# Fitting a helical minibinder to a ferredoxin

The target was a ferredoxin from Acidobacteriota, a member of a family of iron-sulfur proteins that carry electrons. Its binding site combined short helical stretches with loops, placing acidic side chains beside a patch of nonpolar ones.

Target sequence: MPFVITDPCIGTKDTACVDVCPVDCIHPRKDAPEFEAATMLYIHPEECIDCGACVPACPVTAIYDSVDSVPSSQKDLIEANQVYRNGDAAAMAAAEAIVQAHIGARADLMQLDPNERQAAH

The starting minibinder, 94 residues long: SILRRSRRAGDRFFRKHRRRFKGRRERRAVRAMARLLLFHIIMARKGGFTDMRRFLEDNKEKFERIRDKLYKLQRYRISDRQLRRILRLLERFI

A model of the two together, with the target as the first chain:
Amino acid sequence: MPFVITDPCIGTKDTACVDVCPVDCIHPRKDAPEFEAATMLYIHPEECIDCGACVPACPVTAIYDSVDSVPSSQKDLIEANQVYRNGDAAAMAAAEAIVQAHIGARADLMQLDPNERQAAH
Amino acid sequence: SILRRSRRAGDRFFRKHRRRFKGRRERRAVRAMARLLLFHIIMARKGGFTDMRRFLEDNKEKFERIRDKLYKLQRYRISDRQLRRILRLLERFI
């Protein structure tokens, strides 16, 4: 089952998960030109080897170890992880559109800090 | 930070020993495995664990499943000998 980065990563982008990924499947990296523009980080579901290292690395508990474990209020973000491909303008725009739609739909939560948002989902 | 040091140590391990690994697929798989092992060793040491042989034994099934995933992705299977060699070299980091 693929790992999924979700709502608390929006605006946080801590990158500890990127640093521990043994196969470099989490993007964008902090030193990449795409980093500043990206609203959150994304796990490539086909390159992920299910090692689990990223979950405890995330300071805001944004990473779930399966699609089925993602709270219903965040299931829209599963597709954002599935479509994002770093360096592919169309794929990055598609993921960003999903994230922006999520932000609009959850405006009630976006004023909270990431840990408060995590708890609210 | 410990996480950045562990990644750099894994990369240093790979650069130091890359001539031991002949193919591009082999080298990529070994580098990924070294990074993974180093992370788990560091996390285990924060919990007080210090015995590398016991560490491998306690996590054997997990590492076997990860080797299977790496084979599917990288088309190279990490041998038990390679795994033991990687662990011995990583002990000096921690």

At the start, helix 1 of the binder lay against target D19, V20 and A57, helix 2 covered the area around target P22, and helix 3 ran along the target loop from E47 to C51. Each trial made one mutation in the best design so far. All structures and binding outcomes here were predicted by computer, and none was measured.

## Helices 1 and 2 and the stretch around target P22

The first trial was R35N, in helix 2, and this variant was predicted to be a weaker binder than the starting design. Binder R35 had rested against target P22 and formed a salt bridge with target D24. Asparagine is shorter and uncharged, so it probably could not do both jobs. The model could not place the variant reliably, leaving its new contacts unknown, and R35 stayed.

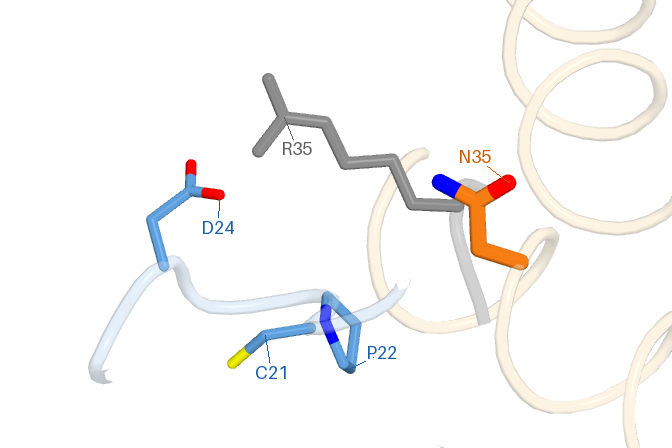
R35N beside target C21, P22 and D24, with the old side chain in gray, the new one in orange and the target's residues in blue. Each close-up shows one of several predicted models, with close polar atoms joined by dashes; the text counts only contacts that most of the models share.

With R4N engineered into helix 1, the target was expected to find the binder a looser partner. The arginine had lain against target D19 and paired with its charge, while also sitting near the positive target K30. No dependable arrangement emerged for the variant, but the result suggested that the salt bridge was worth more than any relief from that repulsion. The mutation was dropped.

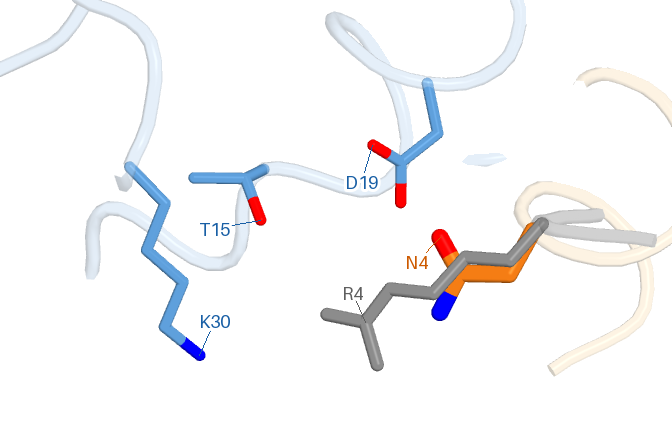
R4N laid onto the earlier design's pose, near target T15, D19 and K30.

Next to be modeled was F39K, in helix 2, and it appeared to impair binding. Binder F39 had covered target V20 and A53, small nonpolar side chains that suit an aromatic ring. The variant's position on the target was uncertain, though a likely problem was the cost of stripping water from lysine's charge on a greasy surface. Phenylalanine was retained.

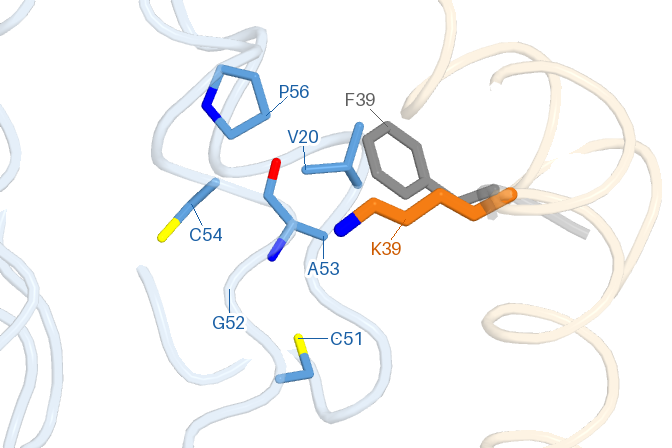
F39K superimposed on the earlier design's pose, with target residues including V20, A53 and P56.

The R7H mutation in helix 1 seemed to hurt predicted binding. Binder R7 had made a hydrogen bond to the backbone of target V18 and a salt bridge with target D24, despite the like charge of target R29 nearby. Histidine has less reach and is mostly uncharged at neutral pH, so it may have been unable to sustain those links. The model gave no trustworthy complex to check this against, and the starting design remained the best so far.

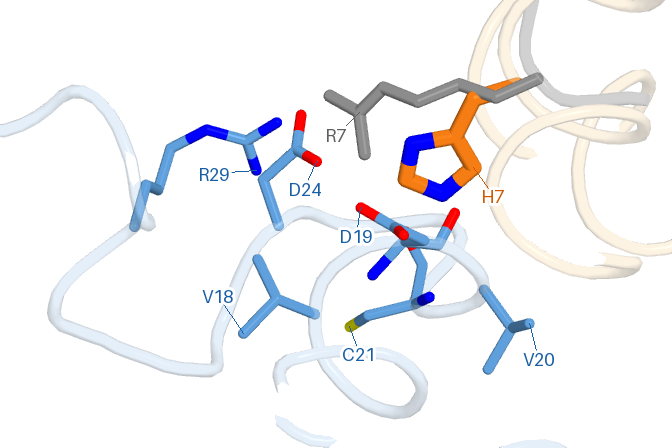
R7H laid onto the earlier design's pose, with target residues including V18, D24 and R29.

## Helix 3, the target's loops and helix 4

The Q74Y variant, altered in helix 3, was computed to be a far stronger binder than the best design so far. Glutamine had made no consistent contact with the target. Tyrosine settled against target V23, and the neighboring binder L73 gained a contact with the same valine. The broad ring plausibly extended the nonpolar interface, working with the leucine to shield that valine from water. Q74Y was carried forward.

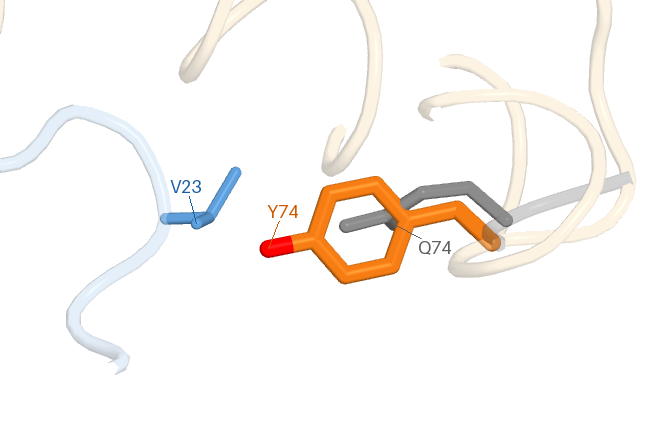
Q74Y and target V23.

With L73I introduced next door, the binder was predicted to become a much looser partner. Leucine had touched both V23 and E47 of the target, whereas isoleucine kept only E47. The two side chains are the same size, but isoleucine branches closer to the backbone, and that shape may have put the valine out of reach while offering nothing in return. L73 stayed.

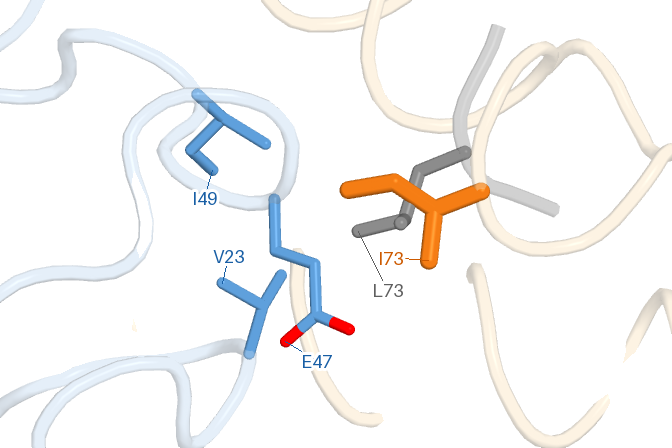
L73I among target V23, E47 and I49.

The following trial modeled L87A, in helix 4, which appeared to leave binding essentially unaffected. Neither leucine nor alanine had a lasting contact with the target, so trimming the side chain presumably took nothing from the interface. The mutation was not kept.

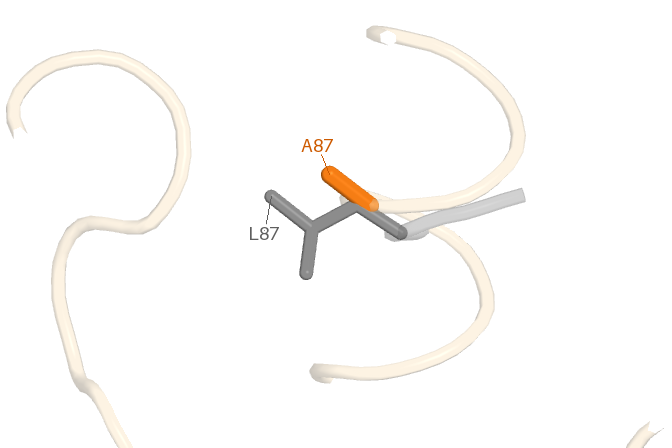
L87A, with no target residue close enough to be drawn.

Back in helix 3, L73N seemed to do little to computed binding. Like isoleucine, asparagine lost target V23 and stayed against target E47, but it also formed a hydrogen bond to the E47 backbone. That bond may have paid for the lost packing, which would explain why a polar replacement fared better than leucine's own isomer. With no clear gain, the design kept L73.

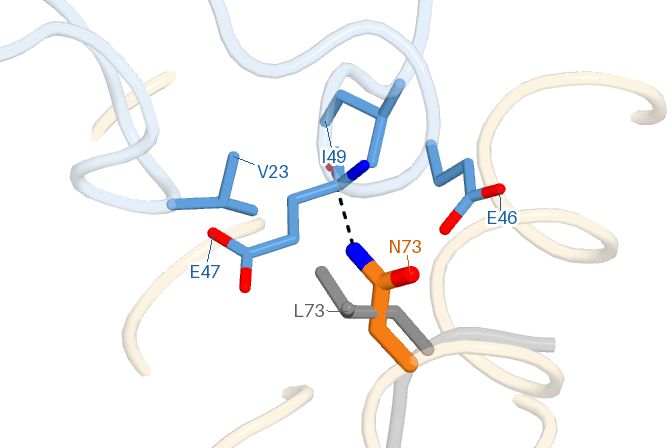
L73N with target V23, E46, E47 and I49.

The K69V variant, one turn earlier in the helix, was predicted to bind far more weakly than the best design so far. Lysine had lain along target I49 and D50, ending in a salt bridge to the aspartate. Valine offers nonpolar surface but has neither the length nor the charge, which probably accounted for the loss. The variant could not be positioned with any certainty, and K69 was retained.

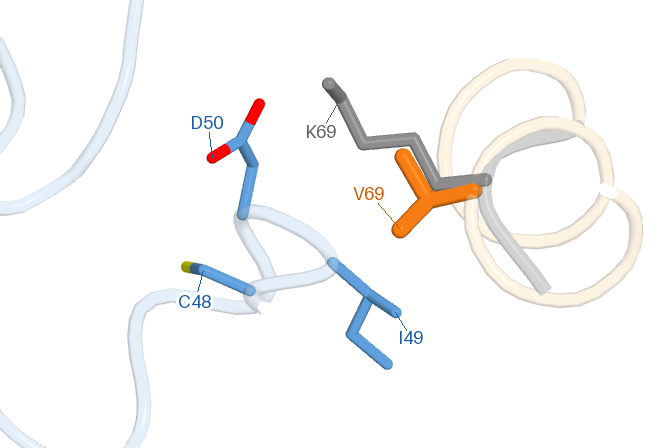
K69V overlaid on the earlier design's pose, beside target C48, I49 and D50.

## Helix 2 between target P22 and C51

With L36Q built into helix 2, the target was expected to find the binder a much looser partner. Leucine had spanned target P22 and C51, which glutamine only grazed. Binder L3 and F39 both picked up target P56, but F39 lost target V20 and binder I66 lost target C51. A polar amide seemed a poor match for this nonpolar spot, with effects that spread to its neighbors. The mutation was dropped.

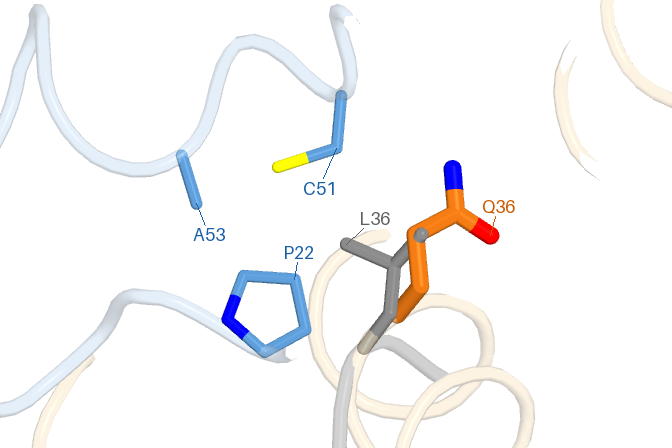
L36Q facing target P22, C51 and A53.

L36V was modeled at the same position and appeared to leave binding about where it was. Valine held on to both target P22 and C51. Around it, binder L3 gained target P56, and binder F39 traded target V20 for G52 and P56. Binder A32 lost target P22, and binder K62 lost a hydrogen bond to the backbone of target C51. These shifts apparently balanced out, suggesting that a smaller hydrophobic residue could serve if it still bridged the two loops. The design kept leucine.

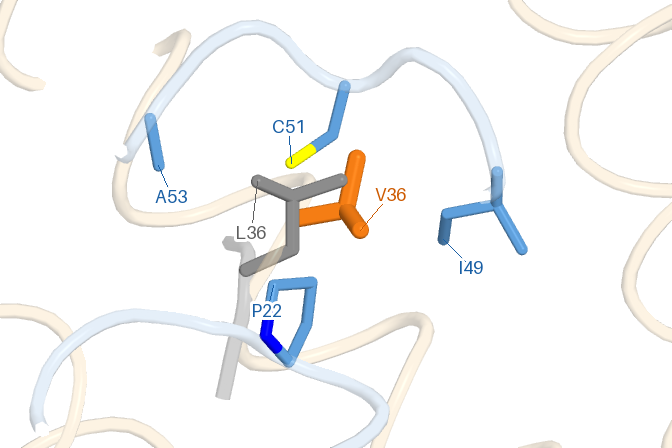
L36V with target P22, I49, C51 and A53.

The L36E mutation seemed to hurt badly in the prediction. The leucine that had joined target P22 and C51 gave way to a carboxylate, and the model found no convincing placement for the binder. Burying a negative charge on a nonpolar patch is costly, and the acidic residues bordering the site may have added repulsion. L36 stayed again.

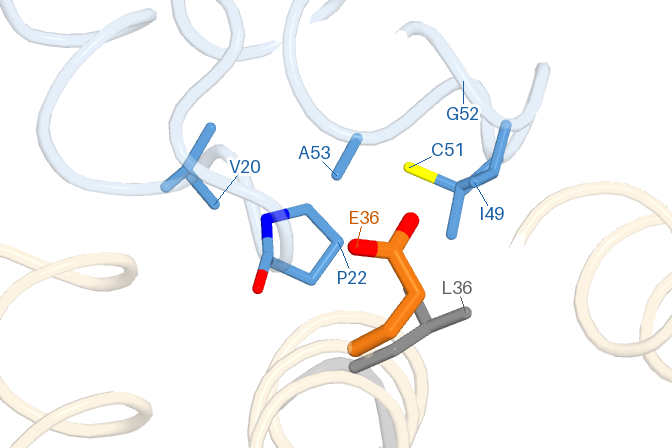
L36E laid onto the earlier design's pose, with target residues including V20, P22, I49 and C51.

## Helix 1 along target D19 and V20

The L3Y variant was predicted to be a stronger binder than the best design so far. In that design, binder L3 had touched only target A57, while tyrosine reached A16 and V20 as well. Alanine and valine present small hydrophobic surfaces, and the larger, flatter ring probably covered them more completely. L3Y was carried forward alongside Q74Y.

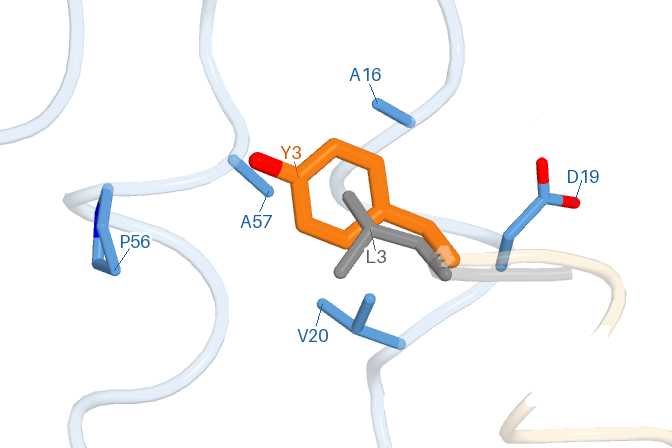
L3Y among target A16, D19, V20, P56 and A57.

Adding R7L to this design made it a looser partner in the model. By now binder R7 lay against target D19, hydrogen bonded to the backbones of target D19 and C21, and bridged to target D24. Leucine merely brushed D19. Other binder arginines stepped in, R31 pairing with target D24 and R35 bonding to the backbone of target C21, but apparently they did not make up the difference. As with histidine, the result pointed to a need for arginine's long, charged, hydrogen-bonding side chain, and R7 stayed.

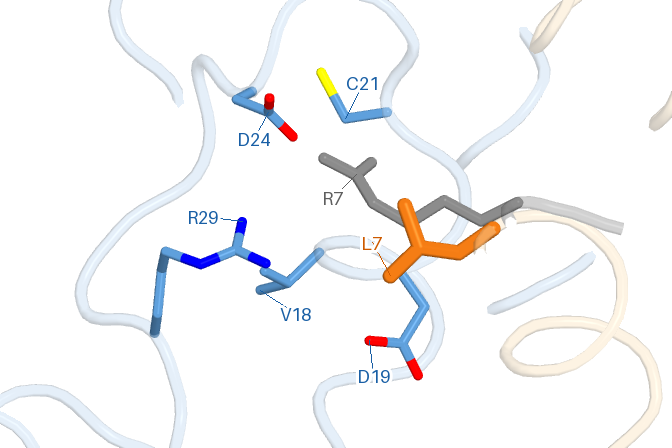
R7L near target V18, D19, C21, D24 and R29.

## Around target I49 and C51, and the loop after helix 3

The next trial modeled K62Y, in helix 3, and it appeared to enhance binding. Lysine and tyrosine each rested on target C51 and hydrogen bonded to its backbone, so the contacts at this position did not explain the gain. Further along the helix, binder I66 gained target I49, and binder K69 stopped packing against target D50 while keeping the salt bridge. The stiffer ring may have seated the helix a little differently. K62Y joined L3Y and Q74Y.

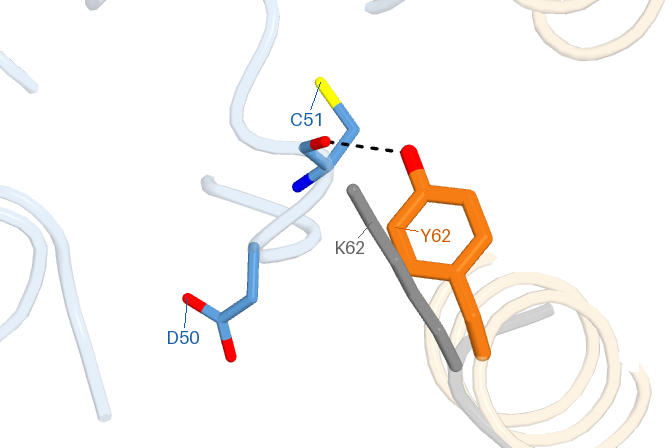
K62Y beside target D50 and C51.

The L70W mutation, also in helix 3, seemed to do great harm to predicted binding. Both leucine and tryptophan lay against target I49, and no contacts changed elsewhere, leaving the drop unexplained. One possibility was that the bulky indole fitted poorly in a space suited to leucine. L70 was retained.

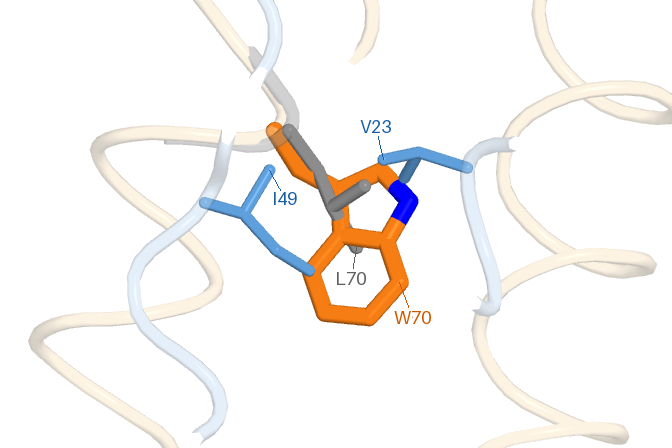
L70W with target V23 and I49.

The R75G variant, changed in the loop after helix 3, was computed to bind about as well as the best design so far. Neither residue engaged the target in a sustained way. Unlike the arginines that paired with target aspartates, this one seemed to contribute little through its charge. The mutation was not carried forward.

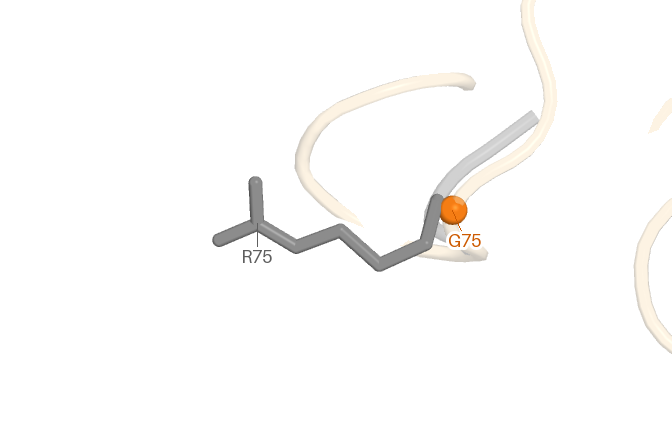
R75G, with no target residue near enough to show.

With L36G placed in helix 2, the target was predicted to find the binder a far looser partner. Glycine made only glancing contact with target P22 and none with target C51, both of which leucine had covered. Binder F39 gained target P56, evidently too little to compensate. Removing the side chain probably left a gap in the interface, and glycine's flexibility may also have weakened the helix. Leucine stayed.

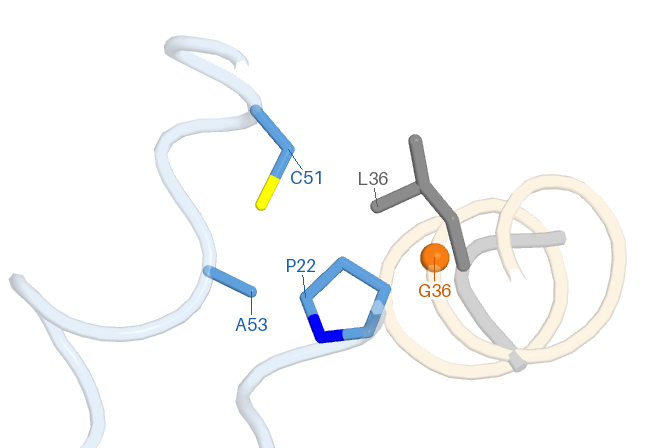
L36G facing target P22, C51 and A53.

## The interface as a whole

The best design overall carried L3Y, K62Y and Q74Y. It was predicted to bind far better than the start, with a confidently modeled interface. In that complex, binder Y3 lay against target V20 and A57 and hydrogen bonded to the backbone of target P56, although its earlier contact with target A16 was no longer seen.

Final sequence: SIYRRSRRAGDRFFRKHRRRFKGRRERRAVRAMARLLLFHIIMARKGGFTDMRRFLEDNKEYFERIRDKLYKLYRYRISDRQLRRILRLLERFI

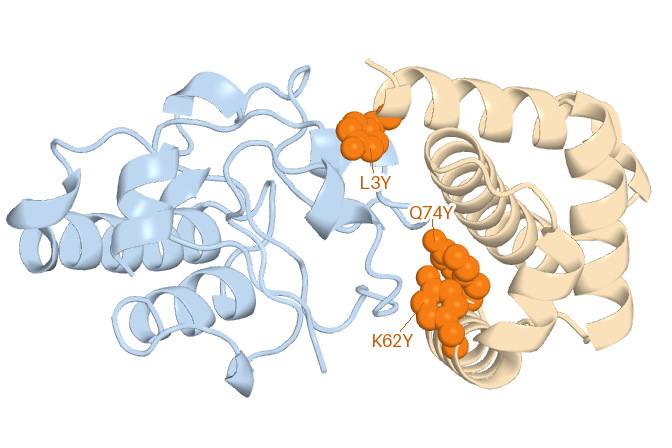
The whole final complex, with the target in pale blue, the binder in pale orange and the side chains from L3Y, K62Y and Q74Y as orange spheres.

The predictions favored a hydrophobic center. Binder position 36 needed a nonpolar side chain spanning target P22 and C51, with leucine and valine about equal, and position 39 did better with phenylalanine than with lysine over target V20 and A53. Around that center, they favored long, positive side chains with specific acidic partners: binder R4 with target D19, binder R7 and R35 with target D24, and binder K69 with target D50.

Tyrosine improved predicted binding at binder position 3 over target V20 and A57, at 62 against target C51, and most markedly at 74 against target V23. Leucine suited binder position 70 beside target I49, while position 73 accepted either leucine or an asparagine bonded to the target's backbone. Binder positions 75 and 87, away from the target, tolerated the smaller residues tried.

The changes to avoid, on these predictions, were replacing the salt-bridging residues with shorter neutral ones, putting a polar group, a charge or a gap in the hydrophobic center, and using tryptophan at binder position 70 or isoleucine at 73.